Binder design against an acyl-CoA thioesterase from Myxococcota

The target is an acyl-CoA thioesterase from Myxococcota, and the sequence used may be one domain of the protein.

Target sequence: MSQPYRFDLQRLRQLEIAPGAFRVKRAVRFHDIDAAGIVYFARVLDYAHDTYCQYLESVGHGLPQVLSDGEWAAPIGHVEVDYFAPLLFGDELELVIARAHLDGSRLTLAHLVRCKDKVRCVVQTTHVFVGRADFRPIAIPPSLLEALQQLPRG

The starting design, a 67-residue minibinder: MNYFTFEELVEMAKEIEQRLKENGLTQIDLFREVQHEGKITVEFPDGSRVEIEQKDDPNRFVIRFFR

Predicted starting complex, target first:
């Protein structure tokens, strides 16, 4: 199996957020934390997924439409989470889709989880676009591809 | 290629959290053990696994999900 694309994390942590990046604010909720007041490490997957869904909605491909009548699906082929610092109850987070890598049927996104202008973790997801009927790889739908090309690349 | 649904990723993560709780442990204990061992692999009955690895930066951990 071919290796998923991976962004350069040192560059992601140090980059100024590009104007084309997609940004969403989120507060850490009481239900996100463990007994020590630290966000469960995997809750960042929920944060990144919610941001991805909001992005899709913002470009006309909201999940309700895709799930109801869509001819494609984009399951996850790879996930990687890099932690640099804990997230705490009460933190105000900014979730950023900072980079997109497009390769045929594959979309790899770099999500930044930022607090107080520091990157606390990076979530990288690779989605593989498939035809819903046969689950074979397909080209990313043209209208979605056009939107994704507006995200910072690289 | 083996894919994940988002729900499957969340379920794997919650199972790790539950195993910690059942043993009176927290995430701090988990990451301290990763620091000591360099890498920990959590295996699931379906053959999937989660790897947690300390990188060259002593405060950096990488978590990867495999099917």
């Amino acid at each position: 199996m071919s290796q998923p694309y991976r962004f350069d994390l040192q560059r992601l942590r140090q980059l100024e957020i590009a104007p084309g990046a997609f940004r969403v604010k989120r507060a850490v909720r009481f239900h996100d934390i463990d007994a020590a007041g630290i966000v469960y490490f995997a809750r960042v997957l929920d944060y990144a997924h919610d941001t991805y869904c909001q992005y899709l909605e913002s470009v006309g491909h909201g999940l309700p439409q895709v799930l109801s009548d869509g001819e494609w699906a984009a399951p996850i082929g790879h996930v990687e989470v890099d932690y640099f610092a804990p997230l705490l109850f009460g933190d105000e987070l900014e979730l950023v889709i900072a980079r997109a890598h497009l390769d045929g049927s594959r979309l790899t996104l770099a999500h930044l989880v930022r607090c107080k202008d520091k990157v606390r973790c990076v979530v990288q997801t690779t989605h593989v676009f498939v035809g819903r009927a046969d689950f074979r790889p397909i080209a990313i739908p043209p209208s979605l591809l056009e939107a994704l090309q507006q995200l910072p690349r690289g | 290629m083996n894919y994940f649904t988002f729900e499957e990723l969340v379920e794997m993560a919650k199972e790790i959290e539950q195993r910690l709780k059942e043993n009176g442990l927290t995430q701090i204990d988990l990451f301290r053990e990763v620091q000591h061992e360099g890498k920990i692999t959590v295996e699931f009955p379906d053959g999937s696994r989660v790897e947690i690895e300390q990188k060259d930066d002593p405060n950096r951990f990488v978590i990867r999900f495999f099917r």

The site on the target comprises an exposed strand around V79 to Y83, a helix bearing F41, R43, L45 and D46, and the loop from D34 to Y40. All structures and outcomes here are computed, and no binding has been measured. Each variant is compared with the working design, the best one up to that point.

Variant L30->F + I63->P gives a large loss in predicted affinity. Binder I63, in the third strand, packs on target F41 and Y83 and forms a backbone hydrogen bond with V81. Proline has no amide hydrogen to donate and only leans on V81, and the neighboring backbone bond to target Y83 goes too. Broken strand pairing is the likely cause, though F30 also gives up a marginal contact with target F41.

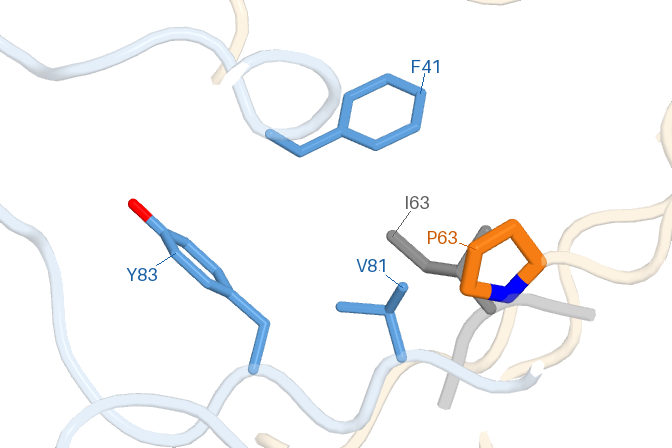
I63->P beside target F41, V81 and Y83, with the old side chain gray, the new one orange and target residues blue. The close-ups each come from a single predicted structure, whose polar contacts are dashed; the discussion ignores those that don't recur across predictions.

The E17->F change seems to hurt predicted binding. On the binder's first helix, E17 rests on target Y40 and forms a salt bridge with R43. Phenylalanine keeps Y40 and reaches D34, but the bridge is lost, as are hydrogen bonds from binder Q27 to target D34 and I38. A ring appears ill suited to this polar spot.

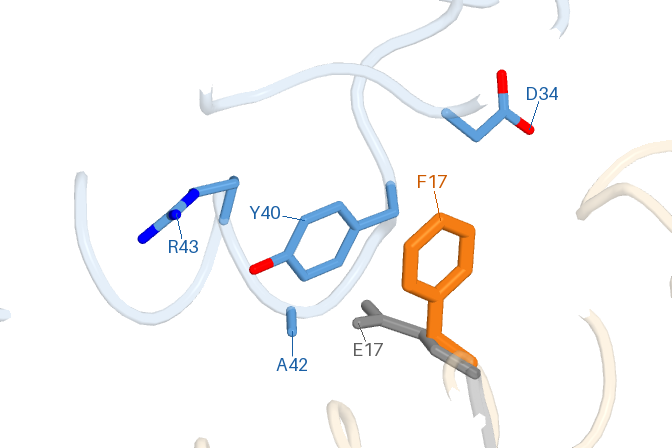
E17->F with target D34, Y40, A42 and R43.

T26->R is expected to leave the complex about as strong as before. Binder T26 sits in a loop and grazes target D34. Arginine could in principle pair with that acid, but it finds no stable partner.

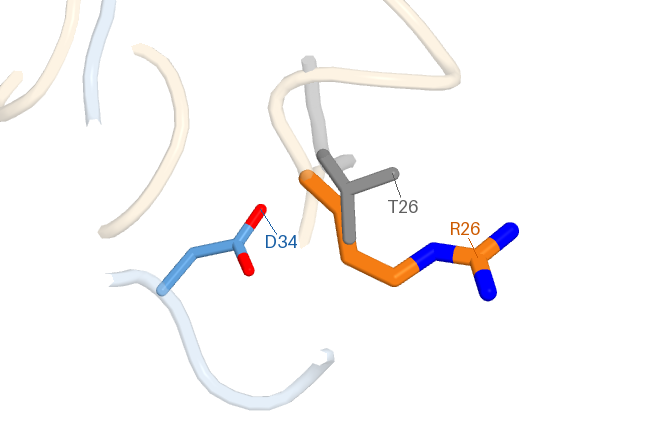
T26->R with target D34.

With E17->A, the working design remains the better predicted binder. Alanine is too short to reach target Y40 or R43, and binder Q27 again loses its bond to the I38 backbone. The original side chain evidently contributes something, so bulk alone may not explain the phenylalanine result.

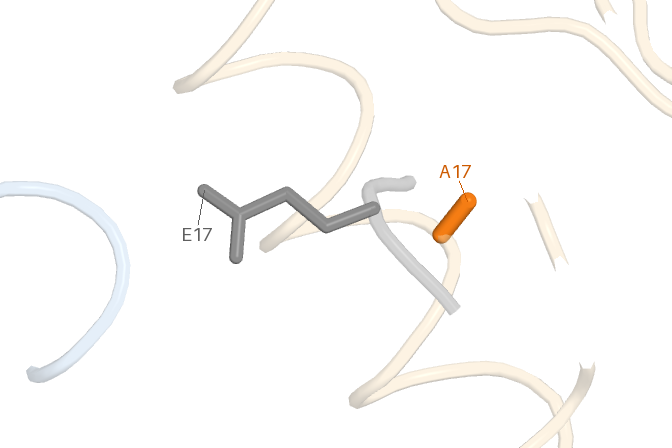
E17->A, with the old binder laid onto the new pose and no target residue close enough to draw.

The bottom line on F31->I is poorer predicted binding. F31, on the binder's second helix, packs against target F41, while isoleucine makes no lasting contact. The shorter, branched side chain probably cannot span the gap, although it is just as nonpolar.

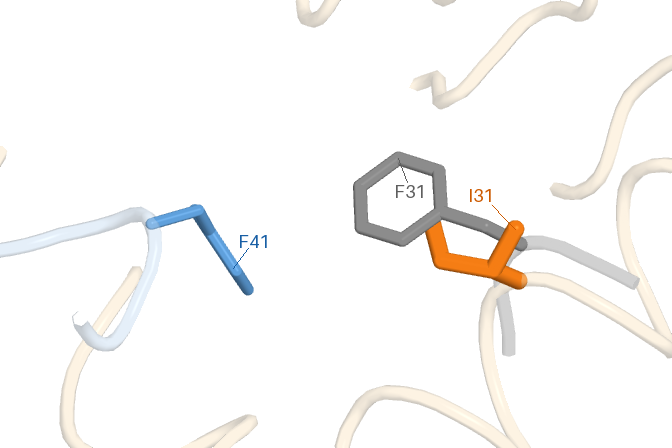
F31->I with target F41.

Variant R60->I comes out level in predicted affinity. Binder R60, in the loop before the third strand, forms a salt bridge with target D82 and packs on F84. Isoleucine keeps only the packing, but binder K55 now pairs with D82, which may compensate.

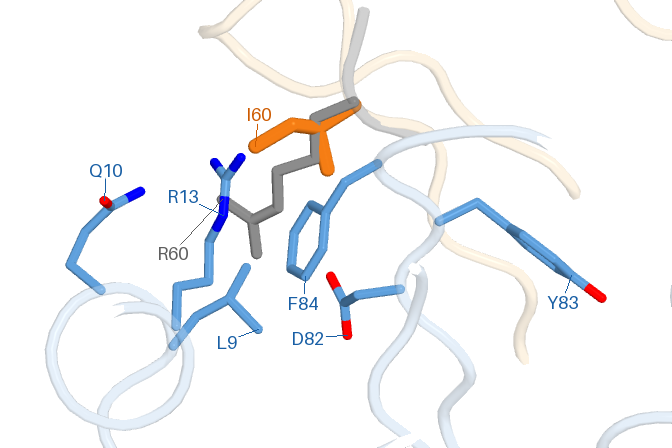
R60->I with target L9, Q10, R13, D82, Y83 and F84.

The R60->H change appears to help modelled binding. Histidine replaces the salt bridge with a hydrogen bond to target D82 and packs on both D82 and F84. A compact polar ring plausibly serves the acid and its aromatic neighbor at once. Binder I52 and I63 also gain packing on target F41 and V81, respectively. H60 is carried forward.

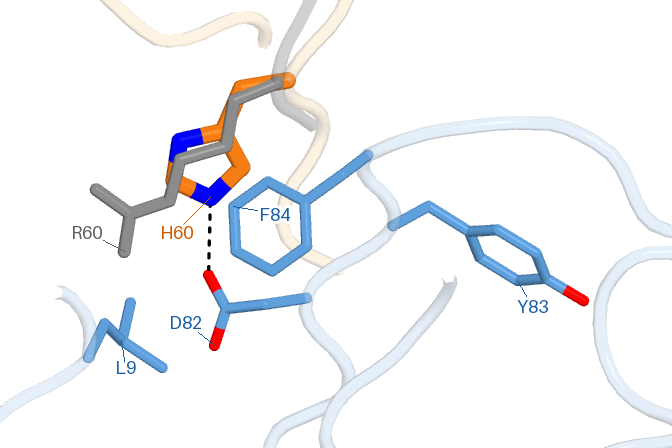
R60->H with target L9, D82, Y83 and F84.

I16->L + F65->S is expected to weaken the complex greatly. On the first helix, leucine preserves the packing of I16 on target F41. Binder F65, in the third strand, covers target L45 and V79, whereas serine only brushes V79. Uncovering this hydrophobic patch is the likelier cause, though the changes are not separated.

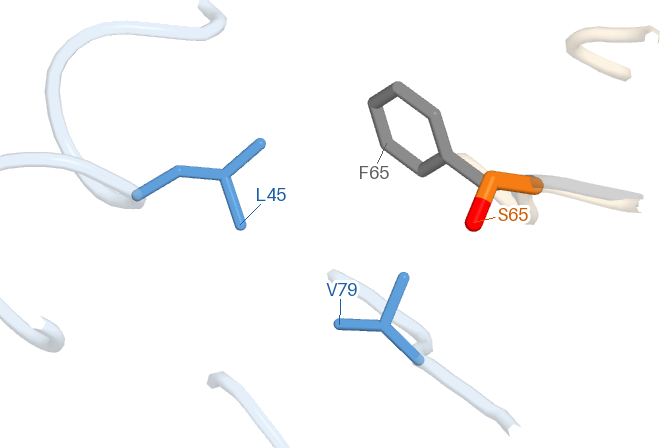
F65->S with target L45 and V79.

With N59->F + H60->G + F65->I, the working design stays far ahead as a predicted binder. F59 remains at the fringe of target Y83, glycine gives up the hold on D82 and F84, and I65 hardly reaches L45 and V79. Binder F31 also comes off target F41. Both ends of the binder's pairing strand lose contacts, so no single change can be blamed.

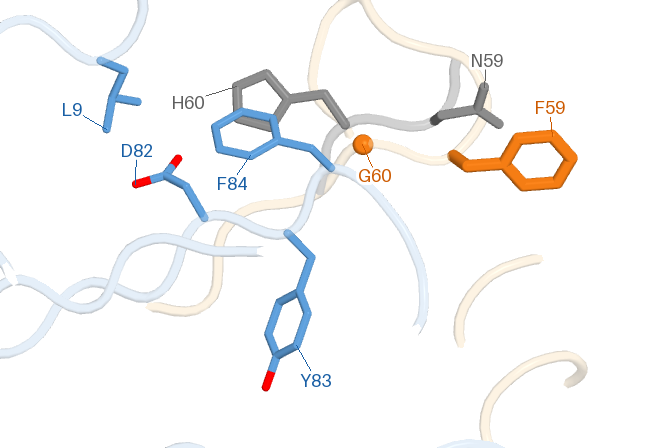
H60->G and N59->F with target L9, D82, Y83 and F84.

For F4->V + F31->M + H60->F, the prediction is much poorer binding. Valine, in the binder's opening loop, keeps the backbone hydrogen bond with target I76. Methionine loses the packing on F41, as isoleucine did. F60 lies against target R13 and F84 but cannot hydrogen-bond to D82. The losses at binder positions 31 and 60 may both contribute.

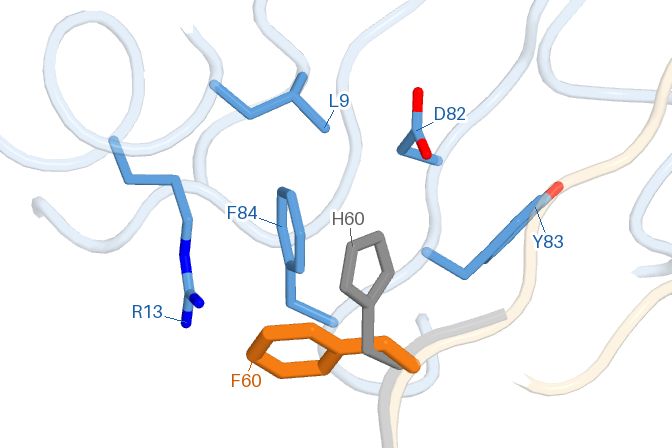
H60->F with target L9, R13, D82, Y83 and F84.

Variant V10->M + D57->E brings a gain in predicted affinity. Binder V10, on the first helix, skims target D46, and methionine extends that light contact to A42 and L45. In a binder loop, D57 has no regular partner, while the longer glutamate forms a salt bridge with target R13. The bridge is the more visible addition, but either change could be responsible. Both enter the working design.

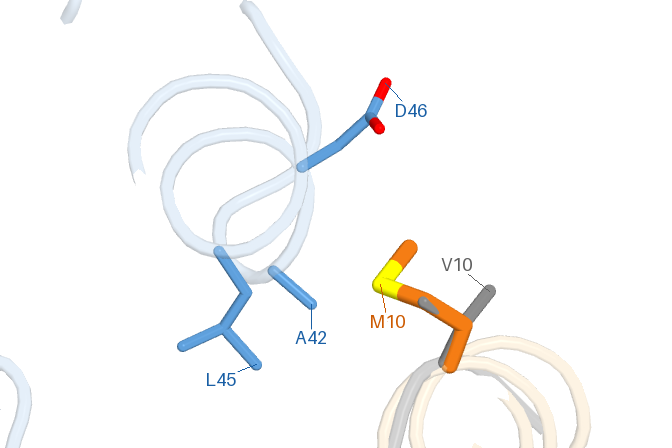
V10->M with target A42, L45 and D46.

The Q27->E + H60->N changes seem to hurt predicted binding badly. Q27, on the second helix, hydrogen-bonds to target D34 and the backbone of I38, V39 and F41. Glutamate loses the I38 and V39 bonds, probably because it lacks the amide donor, and it brings a negative charge near D34. N60 keeps target F84 but trades the D82 bond for one to the Y83 backbone, so it may share the cost.

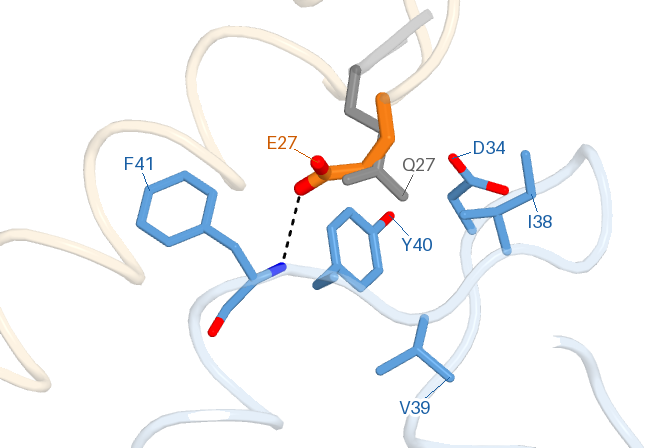
Q27->E with target D34, I38, V39, Y40 and F41.

F6->H + A13->G + K14->D is expected to strengthen the complex. All three lie on the first helix. Histidine keeps the packing of F6 on target L45, D46 and H49 and adds a hydrogen bond to D46. Glycine retains alanine's backbone bond to target Y40. K14 has no steady contact, whereas aspartate forms a salt bridge with target R43. Better polar matching is a reasonable explanation, though no change is tested alone. All three are kept.

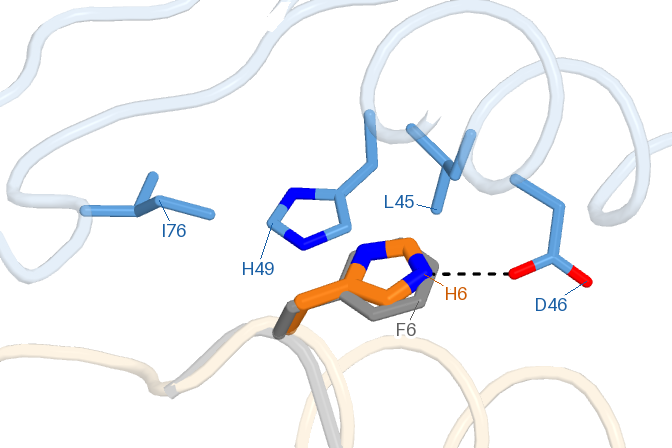
F6->H with target L45, D46, H49 and I76.

With E17->Q, the working design is roughly matched as a predicted binder. By now binder E17 packs on target Y40 and makes a backbone hydrogen bond there, while D14 pairs with R43. Glutamine reproduces both Y40 contacts, suggesting that in this setting a polar side chain of this length suffices without a charge.

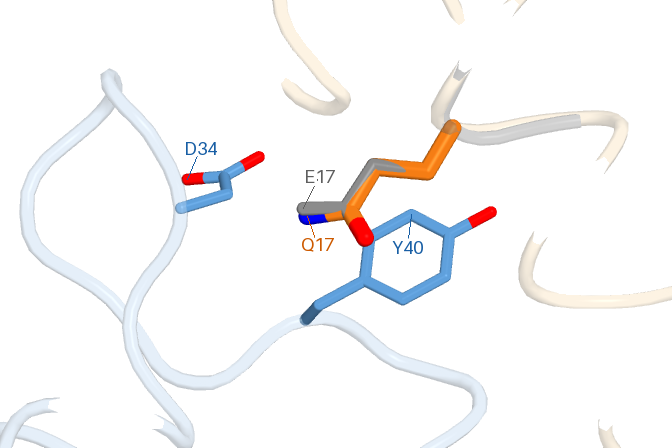
E17->Q with target D34 and Y40.

G13->L + I52->V comes down to poorer predicted binding. Leucine keeps the backbone bond to target Y40 and adds packing on F41, A42 and L45. Valine, in the binder's second strand, loses a faint contact with F41. The contacts do not readily explain the decline, although leucine might crowd a close approach between helices.

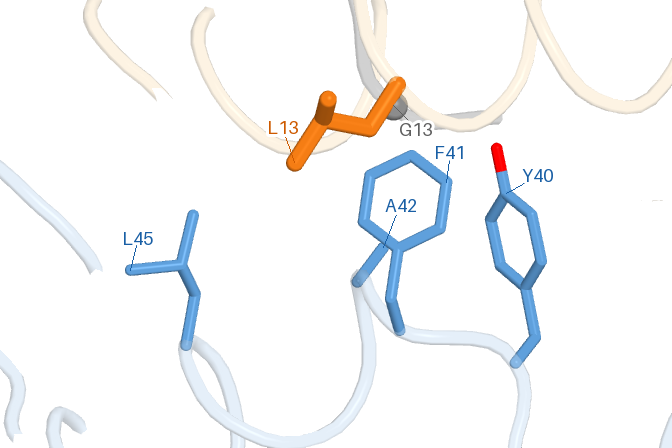
G13->L with target Y40, F41, A42 and L45.

Variant R64->P shows a large drop in predicted affinity. Binder R64, in the third strand, packs on target E80 and forms a salt bridge with it, despite lying near the positive R6. Proline only grazes V79 and E80, and the backbone bonds from binder G13 and E17 to target Y40 disappear. Both the lost bridge and a distorted strand could be involved.

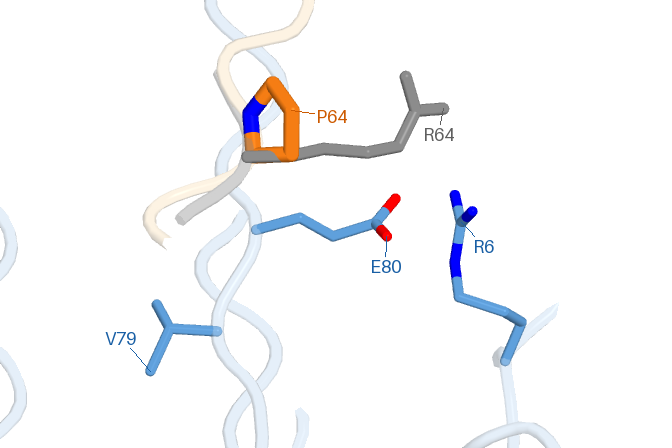
R64->P with target R6, V79 and E80.

The L30->I change seems to do little to predicted binding. Both side chains sit on the second helix at the margin of target F41, so the swap alters little at the interface. L30 stays.

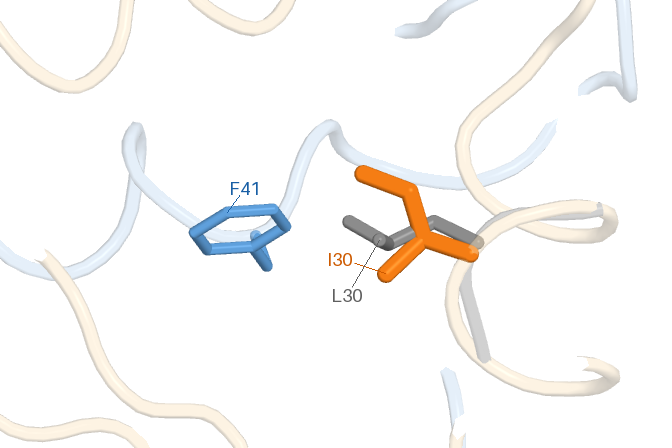
L30->I with target F41.

T26->R, now made on the current working design, is again expected to leave the complex essentially unchanged. Threonine skirts target D34 and A35, while arginine brushes A36 and still makes no salt bridge. T26 stays.

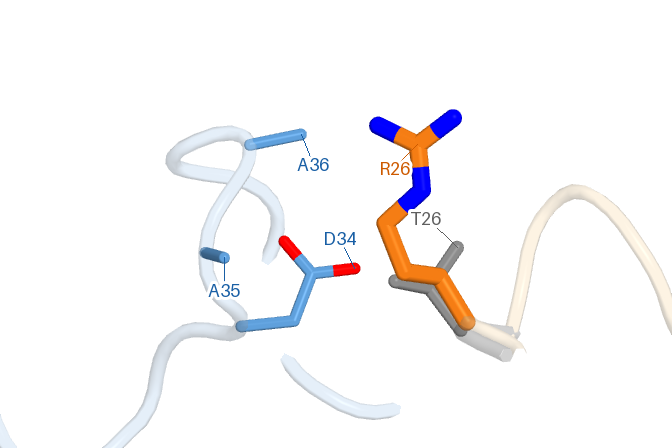
T26->R with target D34, A35 and A36.

The best design overall carries F6->H + V10->M + A13->G + K14->D + D57->E + R60->H. It is predicted to bind far better than the start, with a confidently modelled interface.

Final sequence: MNYFTHEELMEMGDEIEQRLKENGLTQIDLFREVQHEGKITVEFPDGSRVEIEQKDEPNHFVIRFFR

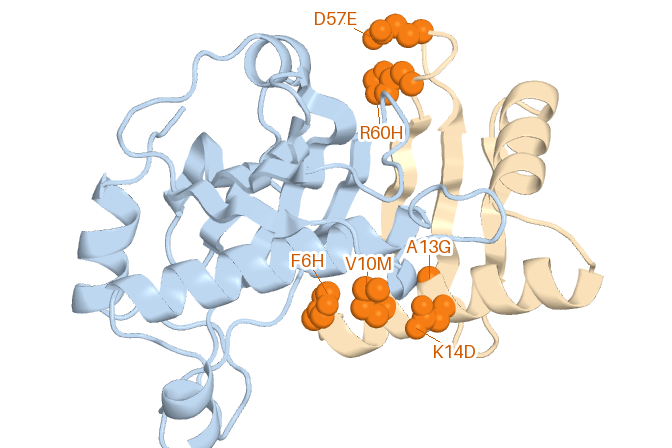
The final complex, with the target pale blue, the binder pale orange and side chains that differ from the start as orange spheres.

The predictions favor a binder that pairs an unbroken strand with the target's exposed one, through the backbone of binder F61 and I63, and covers the hydrophobic surface beside it. That means phenylalanine at 31 and isoleucine at 63 against target F41, and a large nonpolar side chain such as phenylalanine at 65 over L45 and V79. Binder Y3 and L9 also pack on the target around P75 and I76, though neither is varied here.

Around that core, the predictions favor matched polar groups: histidine at binder 60 for target D82 and F84, arginine at 64 for E80, glutamine at 27 for the D34 loop, and glutamate or glutamine at 17 against Y40. Histidine at 6 for target D46, aspartate at 14 for R43 and glutamate at 57 for R13 are supported only within combined changes, as are M10 and G13. Binder position 26 tolerates arginine and 30 tolerates isoleucine, without gain. The things to avoid are proline in the pairing strand, replacing the ring at 31, and alanine or phenylalanine at 17. On the evidence of combined changes, a smaller residue at 65, an acid at 27 and bulk at 13 are also disfavored.